# Editing a minibinder against the sulfur carrier protein CysO

The target was CysO, a sulfur carrier protein from Aminivibrio sp.

Target sequence, possibly one domain of the protein: MEPLPGIPGRGFFAALEKRPFFGYHVSMIKVLFFATIRDYTREKETVAEGSGTVGDLLLELSDRYGGEFRDEAFDGDTISDRVIVLVNGRHIAHTGGAETRLSEGDTVAVFPIIGGG

The starting design was a helical minibinder of 68 residues: QLSPAERRRLRASMSPEAQRLAEAALRELRRRIGPDRLSRRTIDLVYEIPGRLSPEMARRAMRELAAQ

Computed backbone of the complex, before any changes:
């Protein structure tokens, strides 16, 4: 017998309980801006929602803060070498660069490159 | 970049552990990239990090910055 439309039965809810949640996943990412990055964002931190990867996050932030941030964070379509991006304290070069996946509660820190010029 | 007064306030609010972490990171950065390449903005950054990250994340971040 097919499930009745409009009114889920007890068995339907039990099947959903086998999966801990509906598969709906909303990630809240805390983003911290350090040093000269704050000059482009005018704030020291923000929260971003639903970002899939670091690259997606930086694009979202570029739309939010404008061209000065984008020009610092990107070189064309790639993350520039003028910024350092850490996820939970680890450099994204160790976790997939722009393709590094973000999860609920992650902290992303954005710094300018140090040393050199 | 921080003014001298802002720098003093930041240091006064840091735990002793955070201060030691920042100073150790600065010594390592000076060793690896040379004292002439450490800008005031970099120094301010190294003091800023321990107050804004968990101790574990701050230790990782300082290691990453020092390995530049």
């Amino acid at each position: 017998m097919e499930p009745l439309p409009g009114i889920p039965g007890r068995g339907f809810f039990a099947a959903l309980e086998k999966r801990p949640f509906f598969g709906y996943h909303v990630s809240m990412i805390k983003v911290l801006f350090f040093a000269t990055i704050r000059d482009y964002t005018r704030e020291k931190e923000t929260v971003a929602e639903g970002s899939g990867t670091v690259g997606d996050l930086l694009l979202e932030l570029s739309d939010r803060y404008g061209g000065e941030f984008r020009d610092e964070a990107f070189d064309g379509d790639t993350i520039s070498d003028r910024v350092i991006v850490l996820v939970n304290g680890r450099h994204i070069a160790h976790t997939g660069g722009a393709e590094t996946r973000l999860s609920e509660g992650d902290t992303v820190a954005v710094f300018p490159i140090i040393g050199g010029g | 970049q921080l003014s001298p007064a802002e720098r003093r306030r930041l240091r006064a609010s840091m735990s002793p552990e955070a201060q030691r972490l920042a100073e150790a990171a600065l010594r390592e950065l000076r060793r690896r990239i040379g004292p002439d390449r450490l800008s005031r903005r970099t120094i301010d950054l190294v003091y800023e990090i321990p107050g804004r990250l968990s101790p574990e994340m701050a230790r990782r971040a300082m290691r990453e910055l020092a390995a530049q």

The site on CysO centred on a sheet bearing Leu32, Phe34, Ile84, Leu86 and Phe111. Around it lay Arg38 on a helix, a polar loop from Asn88 to His91, and the tail containing Ile114. The starting binder met this surface mainly with its third and fourth helices.

All structures and changes in binding described here were predicted by computation, and none was measured. Each round made its edits on the parent, the best design up to that point, and was compared with it.

## Round 1: R9E/R52E

R9E/R52E was predicted to be strongly deleterious. Binder Arg9, in helix 1, had no lasting contact. Arg52, in helix 3, lay against target Phe34 and Lys44 and hydrogen-bonded to the backbone of Phe33 and Lys44. Glutamate cannot donate such bonds, which may explain why the variant could not be placed reliably, even though it removed a like charge near target Arg38.

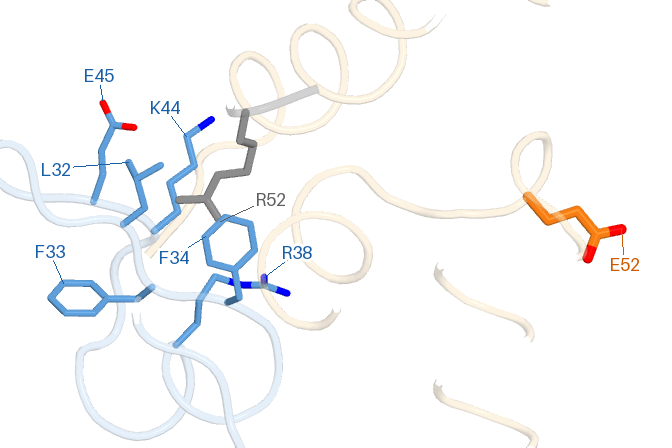
R52E laid onto the parent's pose near target Phe33, Phe34, Arg38 and Lys44, with the old side chain gray, the new one orange and target residues blue. These views use one predicted model apiece and draw its polar contacts as dashes; some don't hold up in repeat predictions, and the text doesn't count them.

## Round 2: R52E/L53M

R52E/L53M was also expected to be a much weaker binder, with no dependable bound pose. Binder Leu53, in the loop after helix 3, had only grazed target Leu32 and Thr107. Suspicion fell on the edit shared with round 1, which removed Arg52's hydrogen bonds.

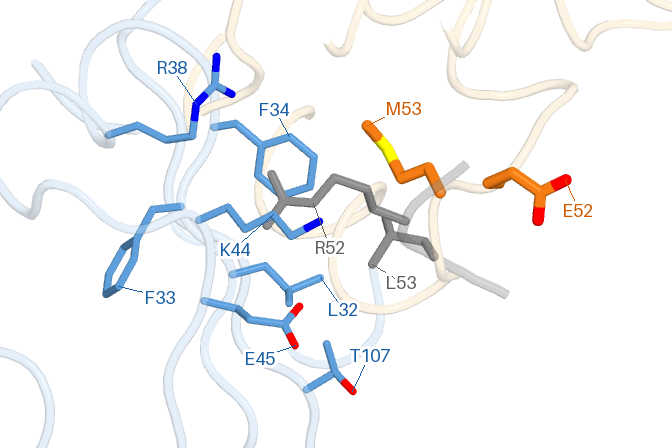
R52E/L53M laid onto the parent's pose beside target Leu32, Phe34, Lys44 and Thr107.

## Round 3: L53H/E64T

L53H/E64T was predicted to weaken binding greatly, and its placement was uncertain. Binder Glu64, in helix 4, had rested against target Arg90 and His91, hydrogen-bonding to the His91 backbone and to His94. Threonine was probably too short to do this, though a polar histidine near target Leu32 may also have been costly.

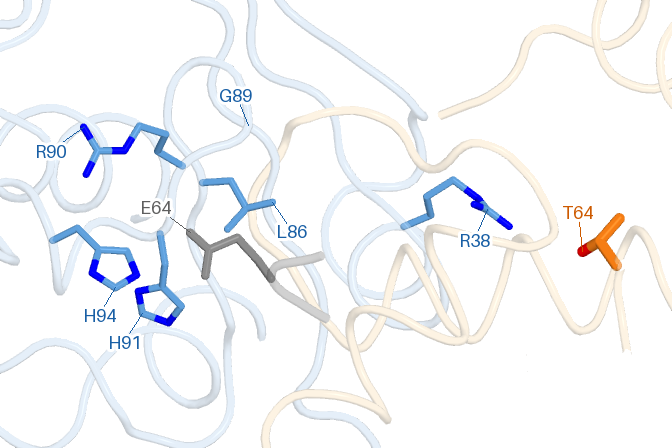
E64T laid onto the parent's pose near target Arg90, His91 and His94.

## Round 4: L45F/M57N

By the score, L45F/M57N was inferior to the parent. In binder helix 3, Phe45 reached the same target residues as leucine had: Phe34, Ala35, Phe111 and Ile114. In helix 4, Asn57 kept methionine's contact with target Asn88 but lost Thr107, and binder Arg52 no longer leaned on target Lys44. The larger ring apparently offered nothing to offset these losses.

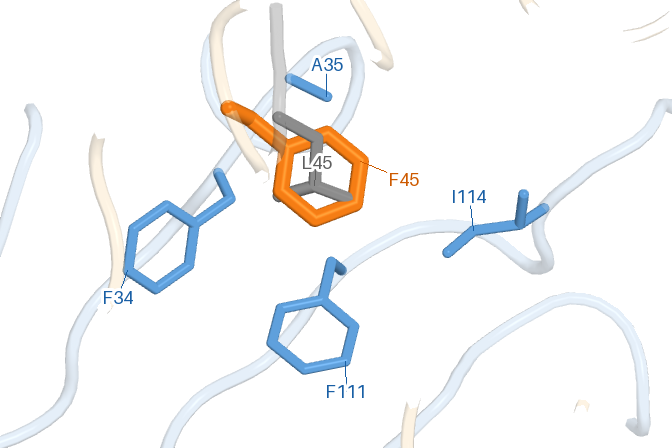
L45F among target Phe34, Ala35, Phe111 and Ile114.

## Round 5: L45I/S54P

L45I/S54P was predicted to be beneficial and became the parent. Binder Ile45 kept target Ala35 and Phe111, exchanging Phe34 and Ile114 for Pro112. Nearby, binder Arg41 gained contact with target Ala35 and Pro112 and a hydrogen bond to the Ile113 backbone. Isoleucine's branch close to the main chain may have seated helix 3 better. Binder position 54 stayed off the interface, but proline could have helped by stiffening its loop.

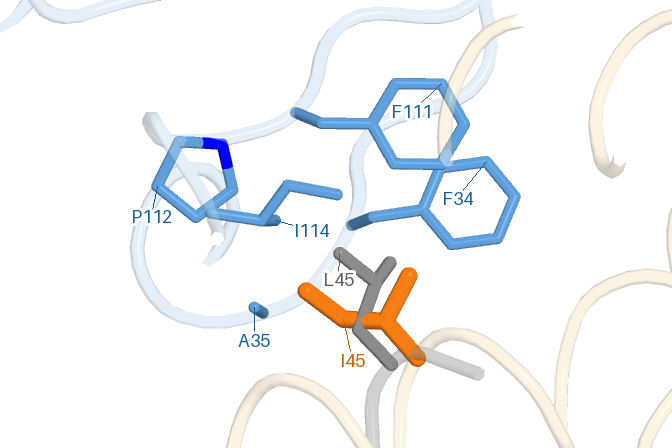
L45I beside target Phe34, Ala35, Phe111, Pro112 and Ile114.

## Round 6: I33S/E48Q

I33S/E48Q was expected to hurt binding. In binder helix 2, Ser33 traded isoleucine's nonpolar contact with target Gly115 for a hydrogen bond to the Gly116 backbone. In helix 3, Glu48 had touched target Phe34 and formed a salt bridge with Arg38, whereas the uncharged Gln48 only brushed them. Either edit could have been responsible.

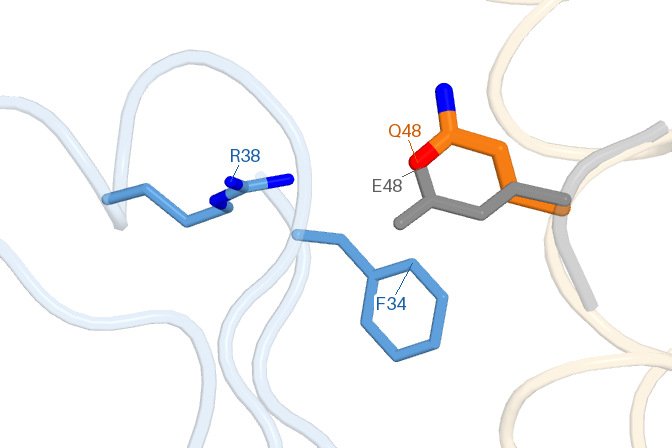
E48Q near target Phe34 and Arg38.

## Round 7: R60L/Q68N

The R60L/Q68N variant was expected to be a weaker binder. In binder helix 4, Leu60 still met target Gly89 and Arg90 but could not make arginine's hydrogen bond to the Asn88 backbone. At the binder's C-terminus, the shorter Asn68 largely gave up glutamine's contacts with target Ile84 and Ile114. A new contact between binder Arg52 and target Leu32 did not compensate.

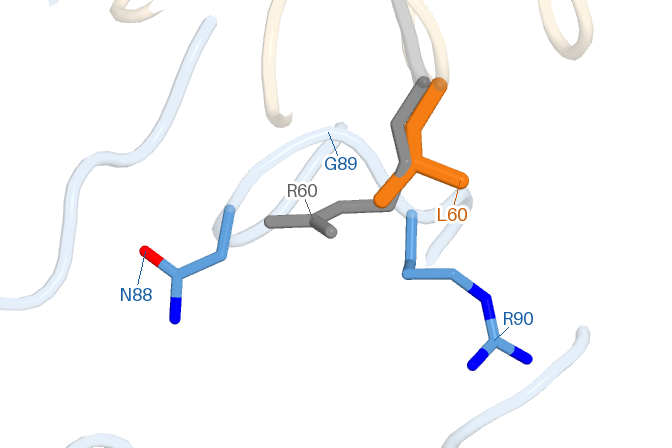
R60L beside target Asn88, Gly89 and Arg90.

## Round 8: R37Q/L53A

R37Q/L53A was predicted to be highly deleterious, yielding no trustworthy pose. Binder Arg37, in the loop before helix 3, had only skimmed target Gly115 and Gly116, while binder Leu53 by now rested on target Leu32. Trimming that hydrophobic side chain to alanine seemed the likelier cause, although the edits were not separated.

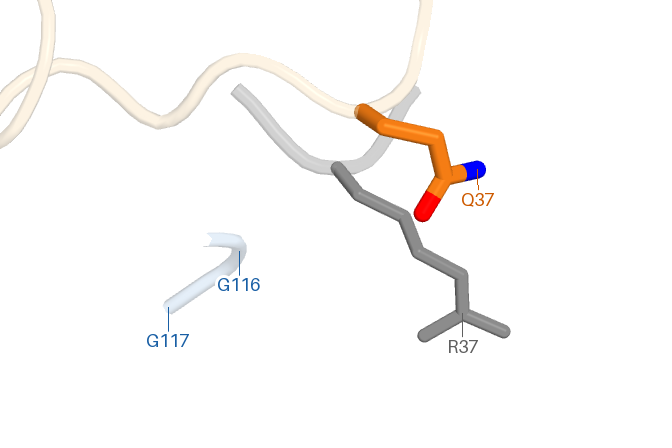
R37Q near target Gly116 and Gly117.

## Round 9: A61F/E64R

A61F/E64R was far inferior by the score, and the binder found no clear position on the target. Binder Ala61, in helix 4, had sat close to target Leu86 and Gly89, perhaps leaving no room for a ring. Arg64 replaced the acid that bonded to target His91 and His94 with a positive charge, likely unwelcome beside target Arg90.

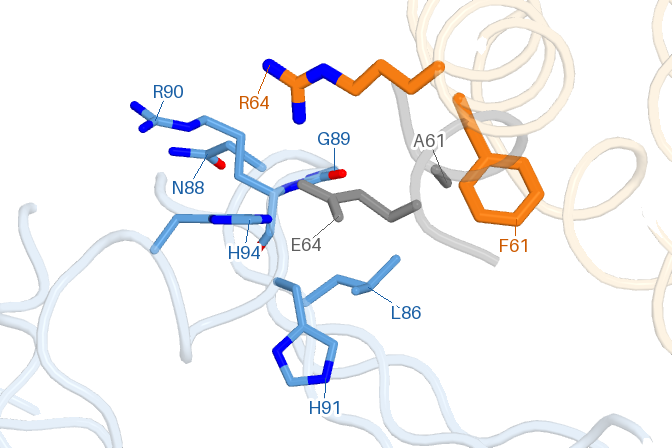
A61F/E64R laid onto the parent's pose near target Leu86, Gly89, Arg90, His91 and His94.

## Round 10: E48Y/E64Y

E48Y/E64Y was expected to hurt severely, and its bound arrangement was unresolved. The binder lost both the acid paired with target Arg38 and the acid bonded to target His91 and His94. Bulky, uncharged rings probably suited these polar edges poorly, though the blame could not be divided.

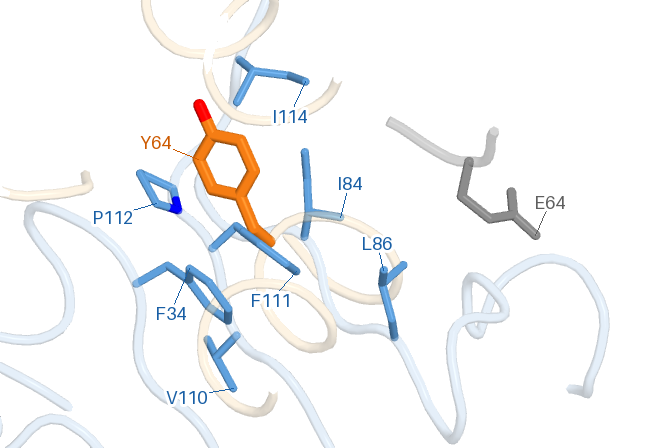
E64Y laid onto the parent's pose, with target Ile84, Leu86, Phe111 and Ile114 drawn.

## Round 11: R11L/I45L

R11L/I45L was predicted to weaken binding. Binder position 11, in helix 1, stayed clear of the target. Leu45 returned to target Phe34 and Ile114 and left Pro112, while binder Arg41 lost the contacts it had gained in round 5. This reversal, with Pro54 still present, supported the inference that isoleucine had improved the fit.

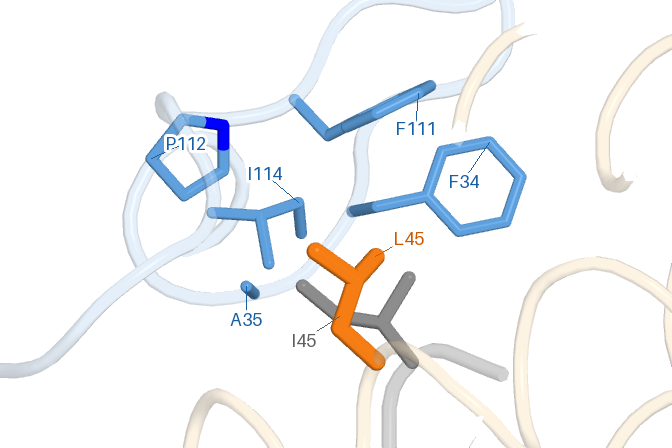
I45L among target Phe34, Ala35, Phe111, Pro112 and Ile114.

## Round 12: R60K/E64Q

R60K/E64Q was predicted to weaken binding sharply. Binder Lys60 retained target Gly89 but lost Arg90 and the bond to Asn88. Binder Gln64 kept target Arg90 and the His91 backbone bond but lost Leu86 and the bond to His94. Binder Gln68 also left target Ile114. Even these conservative replacements appeared to loosen helix 4, perhaps partly by removing the negative charge next to target Arg90.

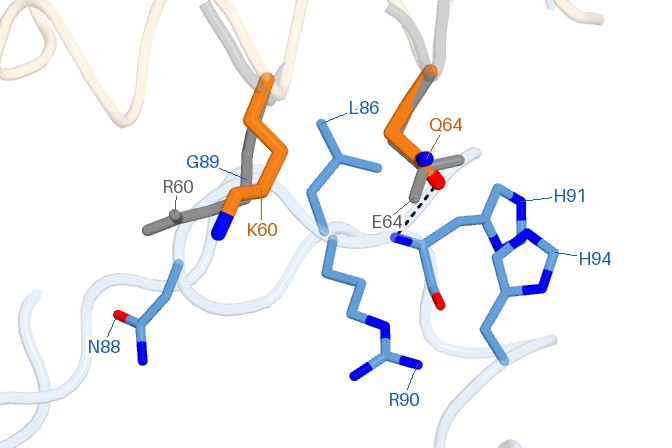
R60K/E64Q beside target Asn88, Gly89, Arg90, His91 and His94.

## Round 13: E28R/L53M

E28R/L53M was expected to be a stronger binder and was carried forward. Binder Met53 kept leucine's contact with target Leu32 and extended to Phe34, although Arg52 lost its bond to the target's Phe33 backbone. A long, flexible side chain plausibly covered this hydrophobic patch better, but Arg28, off the interface in binder helix 2, may have contributed. The result also pointed to R52E as the trouble in round 2.

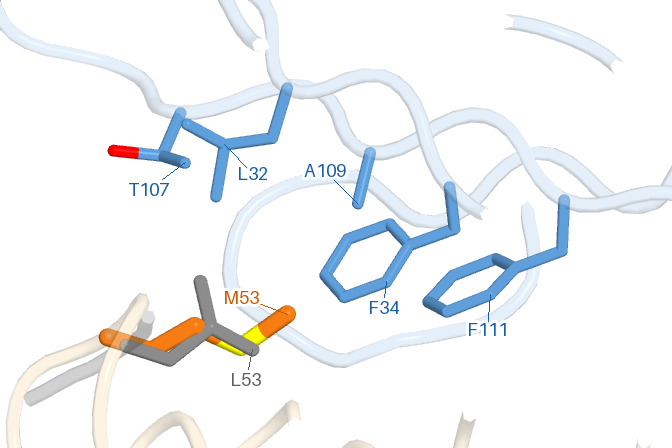
L53M near target Leu32, Phe34 and Phe111.

## Round 14: S39D/A61M

S39D/A61M was expected to be a far weaker binder. Binder loop position 39 made no lasting contact either way. Ala61's backbone had hydrogen-bonded to that of target Gly89; Met61 instead pressed against target Leu86, Gly89, Ala109 and Phe111. Binder Arg52 gained a salt bridge with target Glu45, but binder Ile33 and Thr42 lost target Gly115, and Met53 lost target Leu32. The added bulk may have wedged the binder out of position.

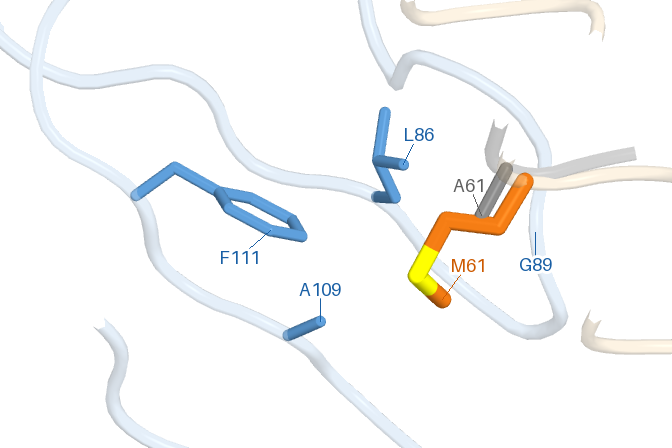
A61M among target Leu86, Gly89, Ala109 and Phe111.

## Round 15: R60Q/L65V

R60Q/L65V was predicted to be roughly neutral, so the parent stood. Binder Gln60 kept target Gly89 and Arg90 without bonding to Asn88. Further along helix 4, Val65 kept target Ile114 but lost leucine's contacts with Ile84 and Phe111, and binder Met53 left target Leu32. The contacts did not explain why this cost so little, but the Asn88 bond appeared dispensable.

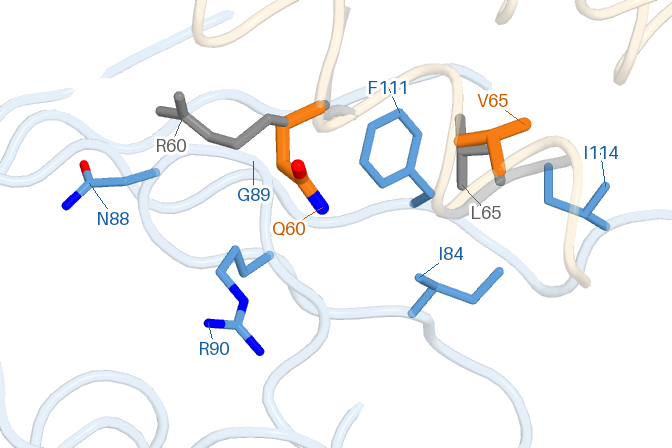
R60Q/L65V near target Ile84, Asn88, Gly89, Arg90, Phe111 and Ile114.

## Round 16: T42Q/A61Q

T42Q/A61Q was predicted to be severely deleterious, with no convincing pose. Binder Thr42, early in helix 3, had touched target Ile114 and hydrogen-bonded to the Gly115 backbone, an arrangement the longer glutamine might have disrupted. Gln61 again enlarged the binder's alanine facing target Gly89, this time bringing a polar group toward the hydrophobic sheet.

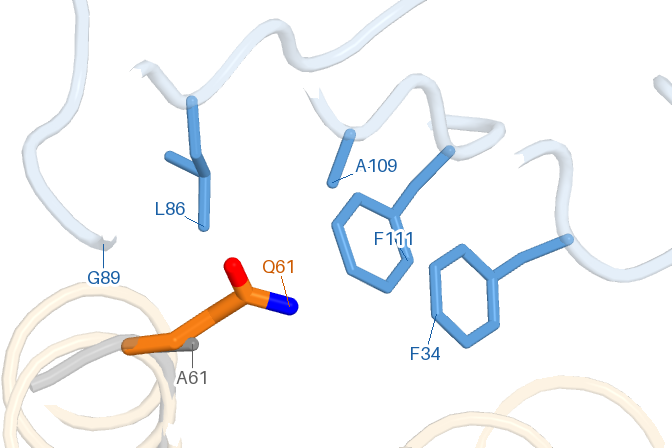
A61Q near target Leu86, Gly89, Ala109 and Phe111.

## Round 17: M53F/R60Y

M53F/R60Y proved inferior by the score. Binder Phe53 added target Thr107, Ala109 and Phe111 to methionine's contacts, and Arg52 regained its bond to target Phe33. However, binder Tyr60 touched only target Gly89, losing Asn88 and Arg90, and binder Thr42 lost its bond to target Gly115. Wider coverage of the sheet seemed not to repay the losses at its edges, though either ring could have been at fault.

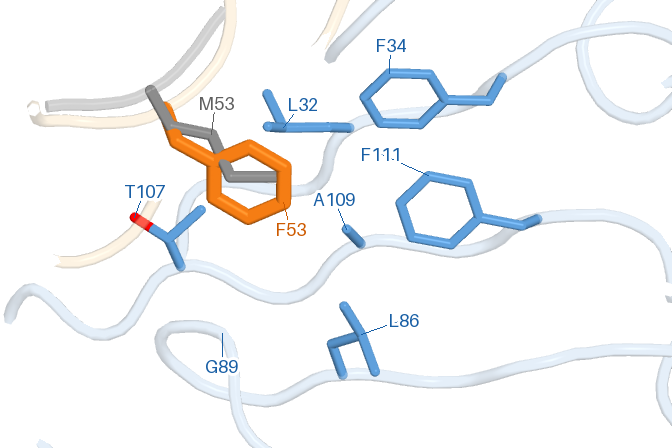
M53F over target Leu32, Phe34, Thr107, Ala109 and Phe111.

## Round 18: L21E/E48Q

L21E/E48Q was predicted to strengthen binding and became the parent. Binder position 21, in helix 2, remained off the interface. Gln48 again gave up the salt bridge with target Arg38 and only brushed Phe34, while binder Leu29 regained contact with target Ile114. These changes did not clearly explain the gain; Glu21 may have acted through the binder's fold or overall charge. The salt bridge was evidently not required, which cast suspicion on I33S in round 6.

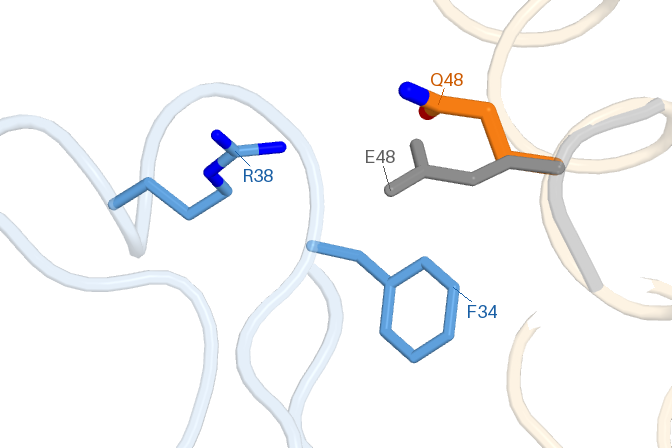
E48Q beside target Phe34 and Arg38.

## Round 19: R41V/A61L

R41V/A61L was expected to hurt greatly, and no reliable complex emerged. Binder Arg41, in helix 3, had lain along target Ala35 and Thr36, which valine was probably too short to reach. Leu61, like every enlargement of binder Ala61, may have crowded target Leu86 and Gly89.

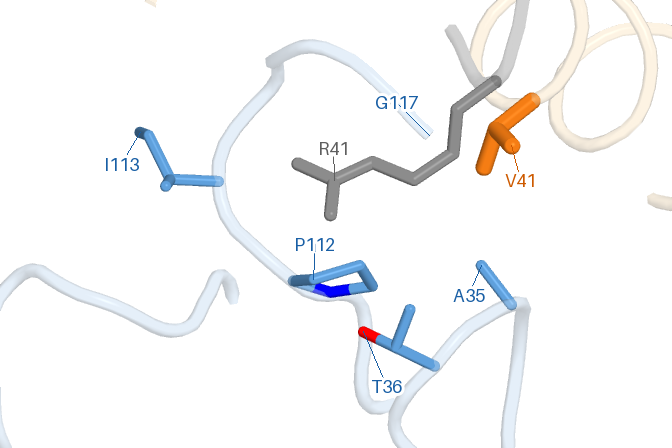
R41V near target Ala35, Thr36 and Pro112.

## The resulting design

The best design came from round 18 and carried L21E/E28R/L45I/E48Q/L53M/S54P. It was far superior to the starting design by the score, and its interface was predicted with confidence.

Final sequence: QLSPAERRRLRASMSPEAQREAEAALRRLRRRIGPDRLSRRTIDIVYQIPGRMPPEMARRAMRELAAQ

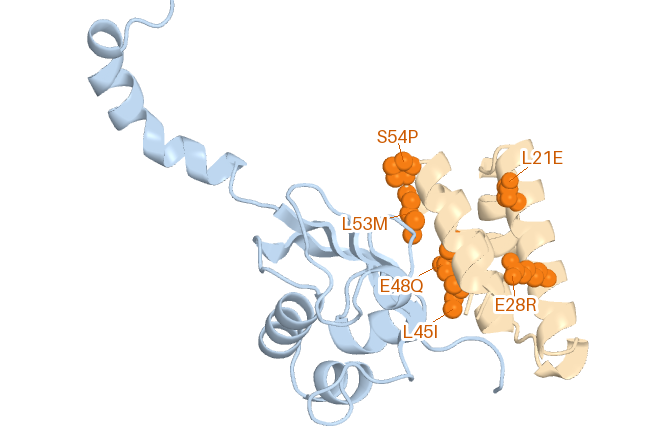
The whole final complex, with the target pale blue, the binder pale orange and side chains that differ from the start as orange spheres.

## What CysO wants from a binder

The predictions favored medium-sized hydrophobic side chains over the sheet. Binder Ile45 fitted against target Ala35, Phe111 and Pro112, Ile49 against Phe34 and Phe111, and Met53 against Leu32 and Phe34. Binder Leu65 covered target Ile84, Phe111 and Ile114, though valine appeared tolerable there. Variants with phenylalanine at binder position 45 or 53 fared worse.

At the rim, the predictions favored keeping binder Arg52 as a donor to the target backbone at Phe33 and Lys44, and binder Glu64 beside target Arg90, His91 and His94. Binder position 60 accepted arginine or glutamine, both of which kept contact with target Gly89 and Arg90, and position 48 did not need a charge. Binder Ile33, Arg41 and Thr42, along the target's tail and its Ala35 region, also seemed worth retaining.

The changes to avoid were enlarging binder Ala61, reversing the charge of Arg52 and replacing Glu64, each of which always accompanied a large predicted loss. Because edits came in pairs, these preferences remained inferences, but together they favored a close fit with intact polar anchors over added bulk.